# Fitting a nanobody to a RelE/ParE family toxin

A tyrosine sits on a helix of this toxin, offering a broad aromatic ring at one end of the binding site. From there the site runs across hydrophobic helical side chains to a stretch of β-sheet carrying a lysine and a glutamate. The target is a type II toxin-antitoxin system RelE/ParE family toxin from Sphingobacteriaceae, possibly just one domain of it, and the binder is a 125-residue nanobody. Nothing here is measured: every structure and outcome is a computed prediction.

Target sequence: MITYKTVLYLKAQRELSKSYEWYEKQKSGLGEKFINQVKLDFQVIAKNPKHYPNKASKYREFVMKNYPYLIIYEIDEVNNEILIASIFHEKRNPKLK

Starting nanobody: QVQLQESGGGLVQAGGSLRLSCAASGHISSINAMGWFRQAPGKEREFVGAILWSVPFTSYADSVKDRFTISRDNAKNTVYLEMNNLKPEDTAVYYCAAVSRNRRFSYREGDYAYWGQGTQVTVSS

Folding the sequences together gives this model.
């Protein structure tokens, strides 16, 4: 079975850090819960990365479970990698909707 | 400049546990992620796992998944590798490494700018 490795773009890493800090400011431990769900969702994507739709681009969208975030990624078939381009809050960026 | 110092290596029986530490000093603000690599005798150095510096996001090699845990204590500028259910094939020199702030989180050793000296872990049967 081919196992895809997850790689985060710098933009996605910065977005993750900002969201983690925001949740931790609300209550200690909420940032950790958010990160744990991100990890779980990355595992779901990696098991069947072509399952989720792309809309006229190389990027695919995954709706994060229990959180109002989209995980935007692309697949690198040559290196068997899932490239996480963005983890963005749907309500915080109206330009994309 | 960033300096990394591993500690906690040693001899342990198969099935046992060991915790490695990696203390970072110097220009800590230049670190994006910390990783662990290992090199067994006669083999190429391989990725073990990594953690982002700013958040507790981790990734592991398949061979150690569910047995090894990486954590961080940013107040002490230290990353830990907890190794459980150790096997003789885990015998290696373990290296701590860091990715600079403007480089991505990675499993590839070529992306790591800073390296510790290594610490020996030996698992006897």

Numbering is sequential along each chain, with no antibody scheme applied. At the outset, the nanobody's CDR2 loop lies against the target's helices, including that tyrosine, Tyr20, while CDR3 reaches the strands. Each candidate makes one or more replacements in the working design, the best nanobody so far, and is compared with it.

## p.Arg103Gln

In summary, p.Arg103Gln is a predicted neutral change. Arg103 in CDR3 only grazes the target's Leu10, and glutamine grazes Leu10 and Gln13. Neither forms a firm contact, so the positive charge appears dispensable. The working design keeps arginine.

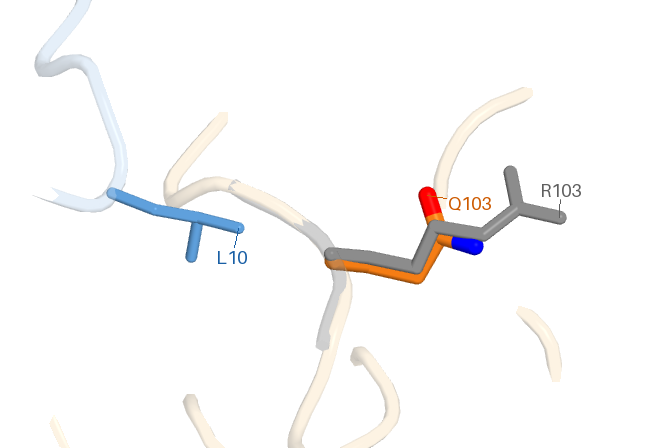
The p.Arg103Gln replacement beside Leu10, with the old side chain gray, the new one orange and target residues blue. Here and below, any dashes link polar atoms that lie close in one sampled model; the text goes by what most predictions agree on, which may be fewer bonds.

## p.Pro56Met

With p.Pro56Met, predicted binding comes out far weaker than for the working design. Pro56 in CDR2 rests against the target's Tyr20, whereas the methionine version cannot be placed reliably. Proline both restrains the backbone and stacks well against aromatic rings, and a flexible methionine plausibly gives up those advantages.

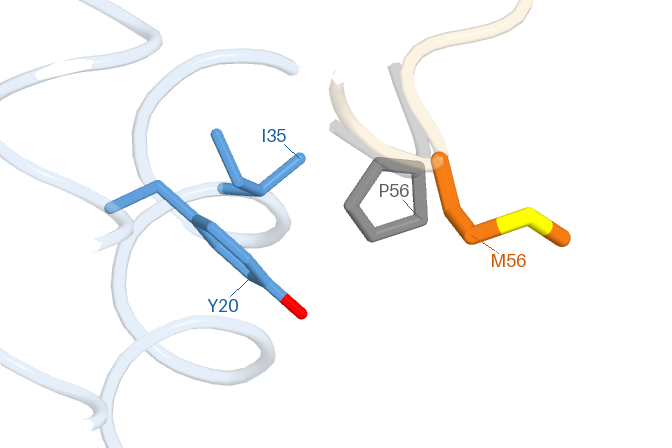
Position 56 under p.Pro56Met, with the target's Tyr20 and Ile35.

## p.Val55Tyr, p.Asn102Gly, p.Arg103Met and p.Tyr107Ile

Owing to these replacements, the modelled complex weakens sharply, leaving no trustworthy binding arrangement. Beforehand, Val55 nestles against the target's Ser17, Tyr20 and Ile35, and Tyr107 lies along Lys5, Val7 and Glu81, hydrogen bonding to the last. Asn102 and Arg103 only skim the surface. This candidate alone cannot tell us which change is responsible.

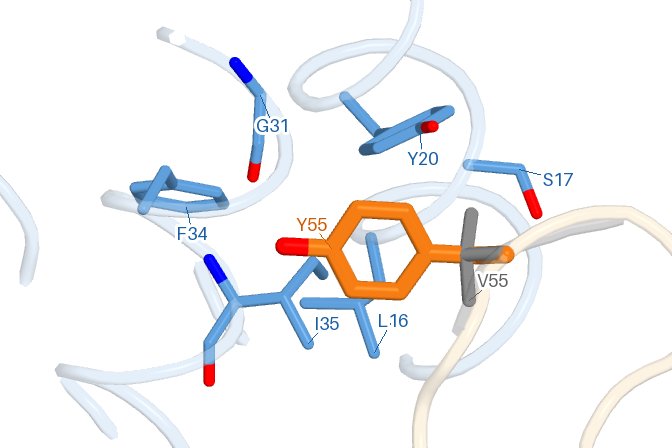
The p.Val55Tyr replacement laid onto the earlier design's pose, near the target's Leu16, Ser17, Tyr20 and Ile35.

## p.Val55Tyr

In silico, p.Val55Tyr alone should greatly lower affinity for the target. Again no dependable complex emerges, so this replacement would suffice to explain the previous result. Valine's small branched side chain fits among the target's Ser17, Tyr20 and Ile35, where a tyrosine ring is probably too bulky.

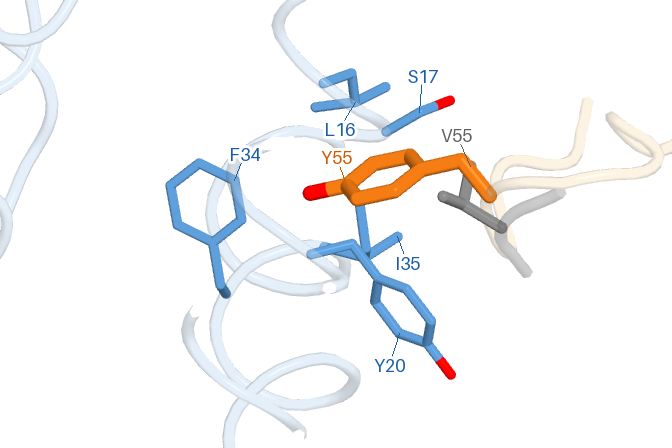
The single replacement p.Val55Tyr laid onto the earlier design's pose, among the target's Leu16, Ser17, Tyr20, Phe34 and Ile35.

## p.Tyr107Trp

If p.Tyr107Trp is introduced, binding is expected to stay about the same. Tryptophan keeps the contact with the target's Lys5 and the hydrogen bond to Glu81 but loses Val7, while the nanobody's Arg108 gains a hydrogen bond to Asn79. The gains and losses seem to cancel, and tyrosine stays.

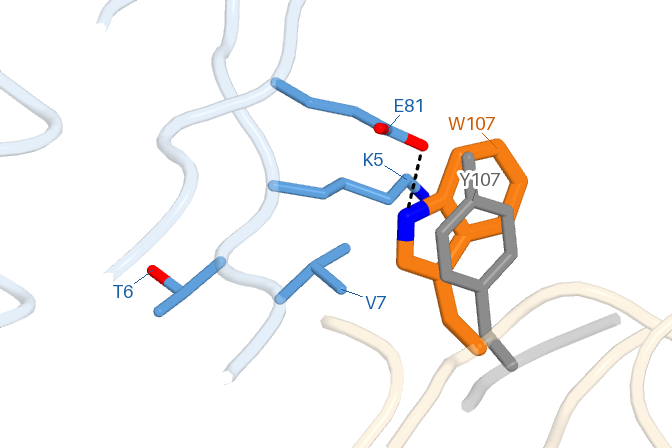
The p.Tyr107Trp replacement with the target's Lys5, Thr6, Val7 and Glu81.

## p.Pro56Leu

Versus the working design, p.Pro56Leu is predicted to bind far worse. Proline's contact with the target's Tyr20 gives way to an uncertain placement of the whole nanobody. Leucine, like methionine, is hydrophobic, which suggests that this position needs proline's particular shape.

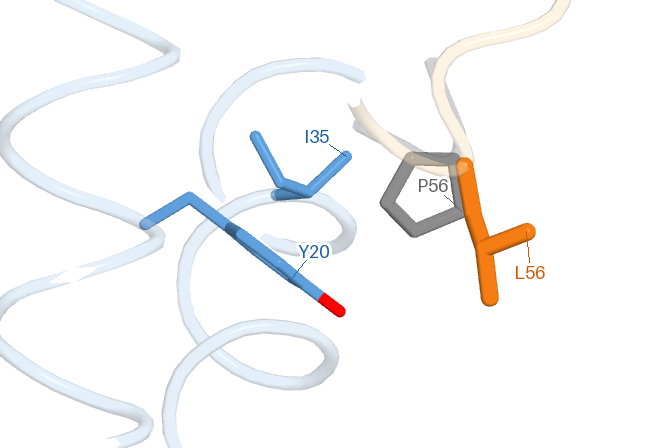
The p.Pro56Leu replacement near the target's Tyr20 and Ile35.

## p.Arg103Tyr

The verdict on p.Arg103Tyr is a predicted improvement, and it enters the working design. Where arginine only brushed the target's Leu10, Tyr103 hydrogen bonds through its backbone to Gln13. Nearby, the nanobody's Asn102 gains a hydrogen bond to Arg14, and Phe105 settles against Leu8 with a backbone-to-backbone hydrogen bond. The benefit seems to come from a better seated CDR3, since the new ring makes no notable contact itself.

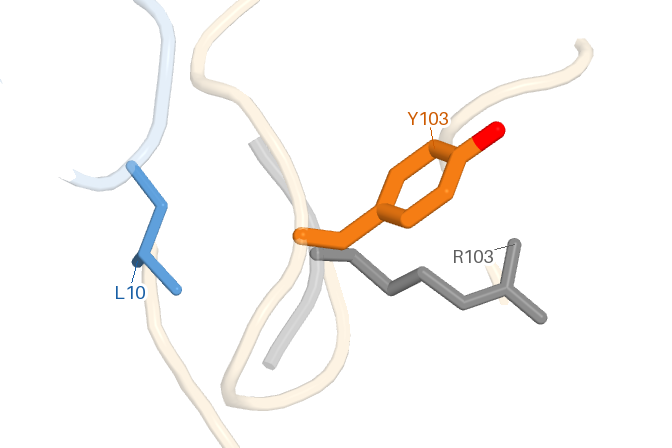
Position 103 under p.Arg103Tyr, beside the target's Leu10.

## p.Arg108Ser

With p.Arg108Ser, modelled binding comes out weaker than for the working design. Arg108 forms a salt bridge with the target's Glu81, while the short serine makes no lasting contact. The nanobody's Tyr107 picks up Thr6 on the target, but Tyr103 loses its bond to Gln13 and Phe105 lets go of Leu8. The salt bridge may therefore help position the whole loop.

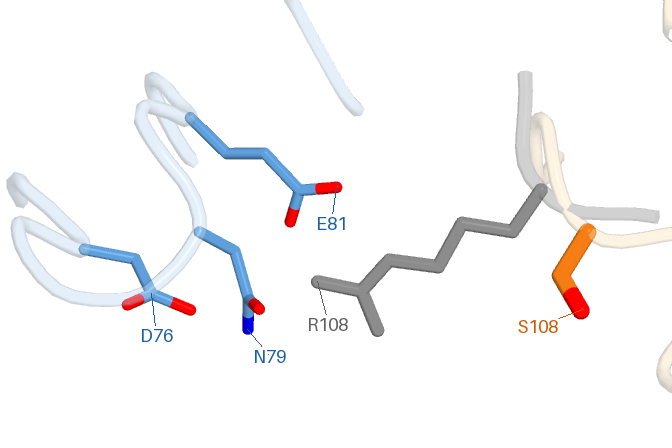
The p.Arg108Ser replacement facing the target's Asp76, Asn79 and Glu81.

## p.Leu52Ser, p.Phe57Asp, p.Tyr107Trp and p.Arg108Asn

Under these replacements, the predicted complex weakens drastically and has no well-defined arrangement. They remove Leu52 from the target's Gln13, Arg108 from Glu81, and Phe57 from a largely hydrophobic patch that includes Leu16, Ile35 and Phe42. Burying aspartate there would be costly, though that change is not tested alone. Tryptophan at 107 was tolerated earlier, making it a less likely cause.

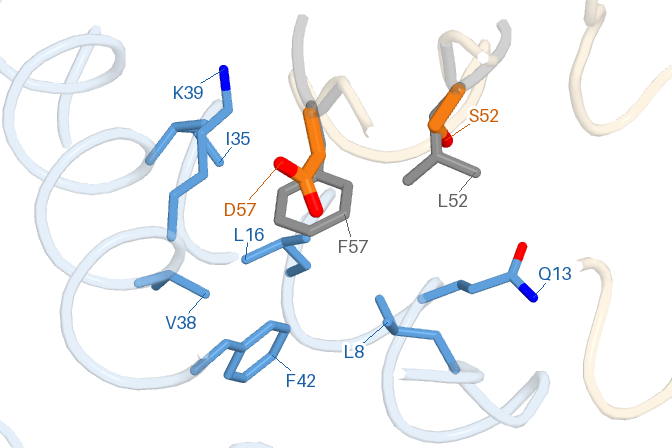
The p.Phe57Asp and p.Leu52Ser replacements laid onto the earlier design's pose, with the target's Leu8, Gln13, Leu16, Ile35 and Phe42.

## p.Asn102Gly, p.Ser106Thr, p.Tyr107Asp and p.Arg108Tyr

In silico, this set should cut affinity severely, and the nanobody finds no convincing position. In the working design, Asn102 touches the target's Leu10 and bonds to Arg14, Ser106 skims Val7, and Tyr107 and Arg108 both engage Glu81. Removing both partners of Glu81 while placing an acid nearby could be the problem, but the individual effects cannot be separated.

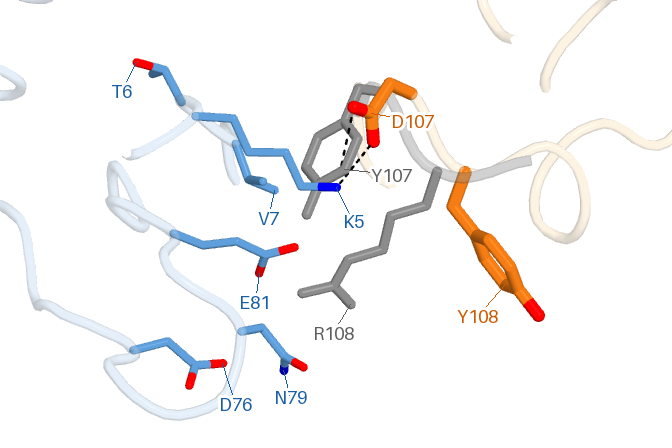
The p.Tyr107Asp and p.Arg108Tyr replacements near the target's Lys5, Val7, Asn79 and Glu81.

## p.Tyr107Glu

If p.Tyr107Glu is introduced, binding is predicted to improve, so it joins the working design. Tyrosine's contacts with the target's Lys5, Val7 and Glu81 are exchanged for a salt bridge to Lys5. Arg108 still pairs with Glu81, so the neighboring nanobody residues now each face an opposite charge, a likely source of the gain.

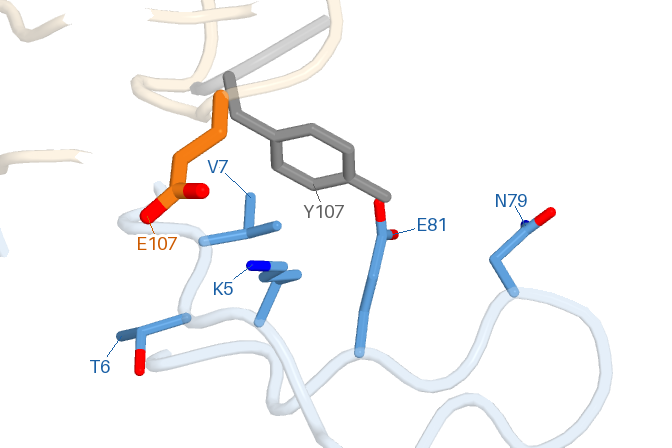
The p.Tyr107Glu replacement with the target's Lys5, Val7 and Glu81.

## p.Ile28Thr

Against the working design, p.Ile28Thr is expected to bind about equally well. Neither isoleucine nor threonine at this CDR1 position holds any steady contact with the target, which presumably explains the indifference. The replacement is not kept.

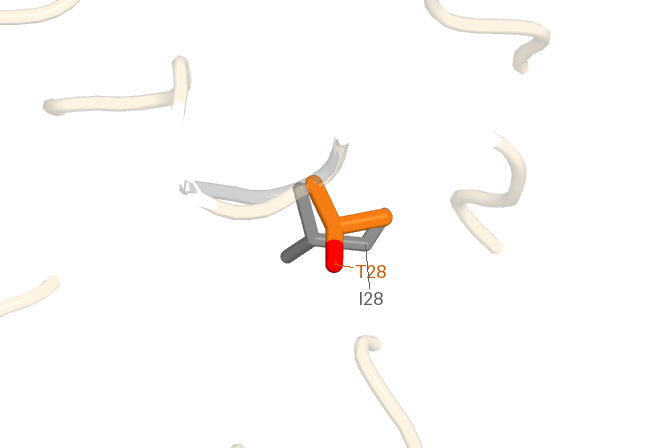
The p.Ile28Thr replacement, with no target residue close enough to be drawn.

## p.Pro56Phe

In summary, p.Pro56Phe is a large predicted setback. Although phenylalanine could in principle stack with the target's Tyr20, as proline does, no credible complex results. An aromatic ring fares as poorly as methionine and leucine, reinforcing the inference that proline's compact, rigid form matters.

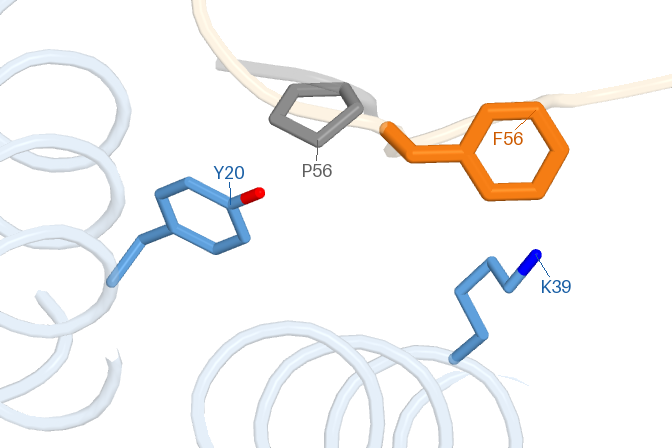
The p.Pro56Phe replacement near the target's Tyr20 and Lys39.

## p.Arg108His

With p.Arg108His, computed binding comes out much weaker than for the working design. Arginine touches the target's Asn79 and forms a salt bridge with Glu81, whereas the shorter, mostly neutral histidine offers only a hydrogen bond to Glu81. As with serine, reach and charge seem to be missed, although the contacts do not explain why this drop is larger.

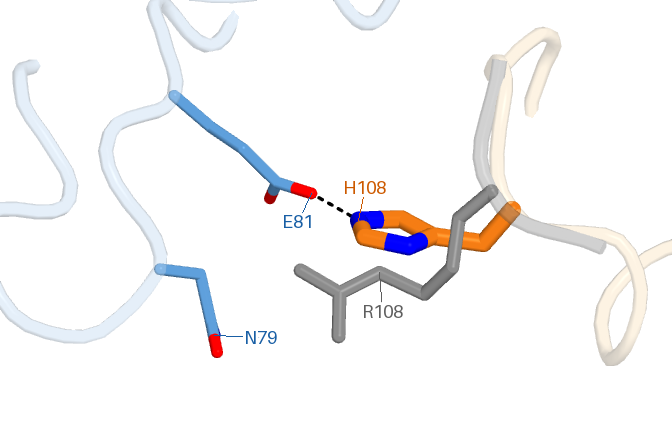
The p.Arg108His replacement beside the target's Asn79 and Glu81.

## p.Thr58Ile

After p.Thr58Ile, the modelled complex holds about as well as before. Thr58 in CDR2 hydrogen bonds to the target's Lys39, which isoleucine merely brushes. A bond to a flexible surface lysine competes with water and may be worth little. The working design retains threonine.

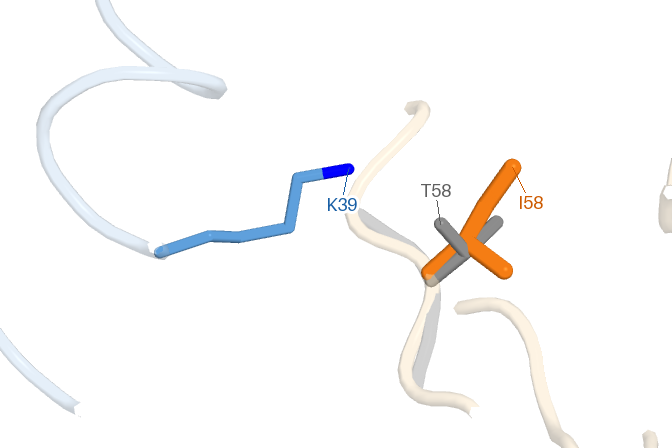
The p.Thr58Ile replacement next to the target's Lys39.

## p.Val55Ile, p.Asn102Gly, p.Tyr103Gly and p.Glu107Tyr

In silico, these replacements together should raise affinity, and all are carried into the working design. Ile55 keeps valine's contacts with the target's Leu16, Ser17 and Tyr20 but loses Ile35. The nanobody's Phe57 gains Val38 on the target, while Asn32 in CDR1 drops its hydrogen bond to Gln13.

In CDR3, Gly102 has only a faint contact with the target's Leu10, and Gly103 preserves the backbone bond to Gln13 with no side chain at all. Tyr107 trades the salt bridge for its former contacts with Lys5, Val7 and Glu81. Isoleucine may fill its space better, or the glycines may ease the loop's turn, but no single change can be credited.

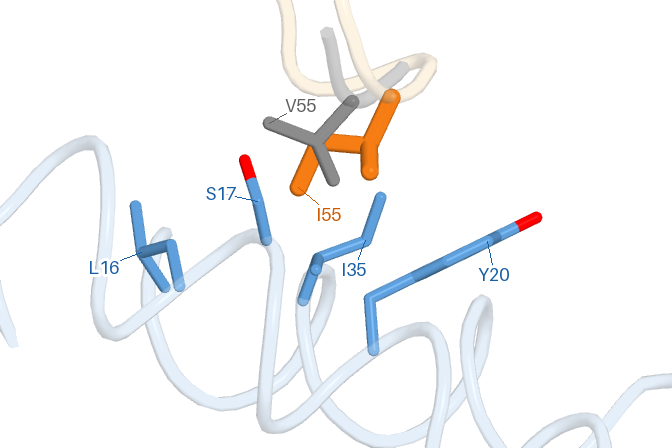
The p.Val55Ile replacement among the target's Leu16, Ser17, Tyr20 and Ile35.

## p.Leu52Phe, p.Thr58Ile, p.Gly102Tyr and p.Ser106Thr

If this group is introduced, binding is expected to weaken greatly. Yet Phe52 adds the target's Leu8 and Leu16 to leucine's contact with Gln13, Ile58 keeps a hydrogen bond to Lys39 through the backbone, and the nanobody's Asn32 regains Gln13. Tyr102 still only skims Leu10, and Thr106 touches Val7 as serine did. These contacts do not explain the loss, a reminder that touching more residues need not mean a better fit.

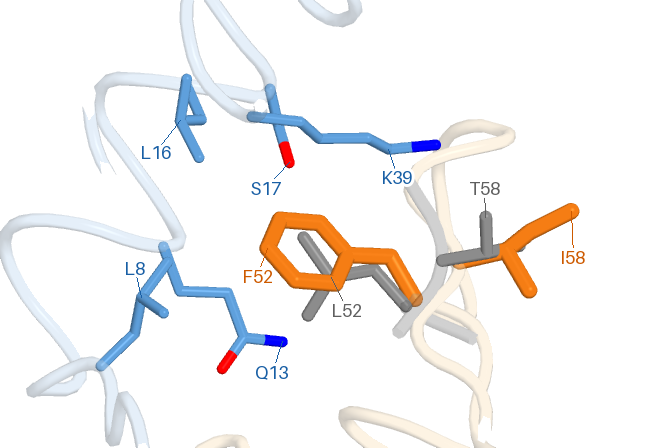
The p.Leu52Phe and p.Thr58Ile replacements with the target's Leu8, Gln13, Leu16 and Lys39.

## p.Phe105Gly

Versus the working design, p.Phe105Gly is predicted to bind much worse, with no reliable placement on the toxin. Phe105 in CDR3 presses against the target's Leu8 and Gln13 and shares a backbone hydrogen bond with Leu8. Glycine could still make that bond, so the ring's packing, or the steadier backbone that comes with a side chain, is probably what holds it in place.

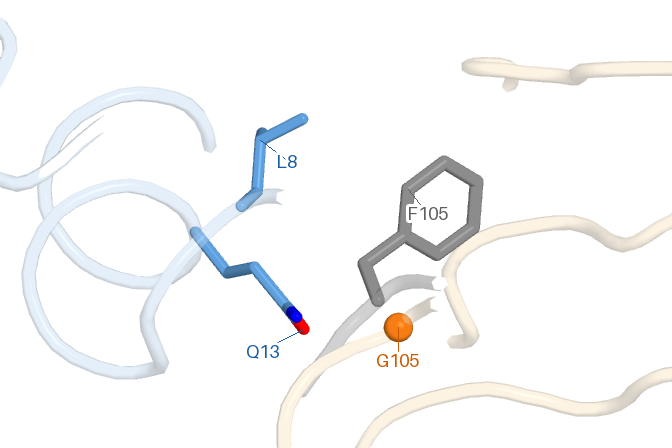
The p.Phe105Gly replacement beside the target's Leu8 and Gln13.

## p.Tyr107Lys

The verdict on p.Tyr107Lys is a predicted setback. Lysine gives up tyrosine's contacts with the target's Val7 and Glu81 and only grazes Lys5, while the nanobody's Phe57 loses Val38. Lys5 can accommodate an aromatic ring or pair with glutamate, but it probably repels another lysine.

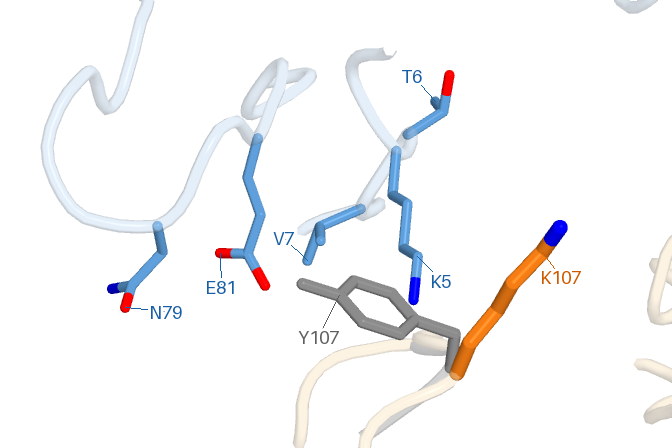
The p.Tyr107Lys replacement near the target's Lys5, Val7 and Glu81.

## What this target wants from a binder

The best design overall carries p.Val55Ile, p.Asn102Gly and p.Arg103Gly relative to the start, with position 107 back at tyrosine. It is predicted to bind far better than the starting nanobody, and its interface is modelled with confidence.

Final nanobody: QVQLQESGGGLVQAGGSLRLSCAASGHISSINAMGWFRQAPGKEREFVGAILWSIPFTSYADSVKDRFTISRDNAKNTVYLEMNNLKPEDTAVYYCAAVSRGGRFSYREGDYAYWGQGTQVTVSS

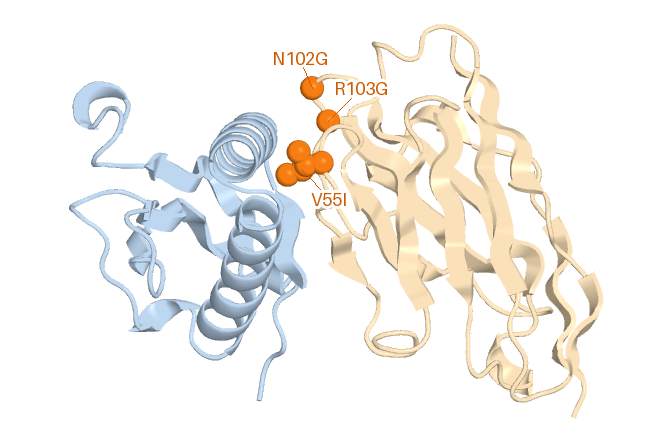
The whole final complex, with the target pale blue, the nanobody pale orange and the side chains that differ from the start as orange spheres.

On the helices, the predictions favor a snug, hydrophobic CDR2: valine or isoleucine at 55, proline at 56 against the target's Tyr20, and Phe57 among Leu16, Ile35, Val38 and Phe42. Leu52 and Ser54 accompany them, meeting the target's Gln13 and Ser17, while Thr58's side-chain hydrogen bond appears optional.

In CDR3, they favor backbone hydrogen bonds from position 103 to the target's Gln13 and from Phe105 to Leu8, with the phenylalanine ring retained. Glycines suit 102 and 103, at least in combination. Position 107 takes an aromatic ring or a glutamate facing the target's Lys5, and 108 wants arginine for Glu81 and Asn79.

The predictions argue against tyrosine at 55, replacing Pro56, removing the ring at 105, a positive charge at 107, and a shorter, neutral side chain at 108.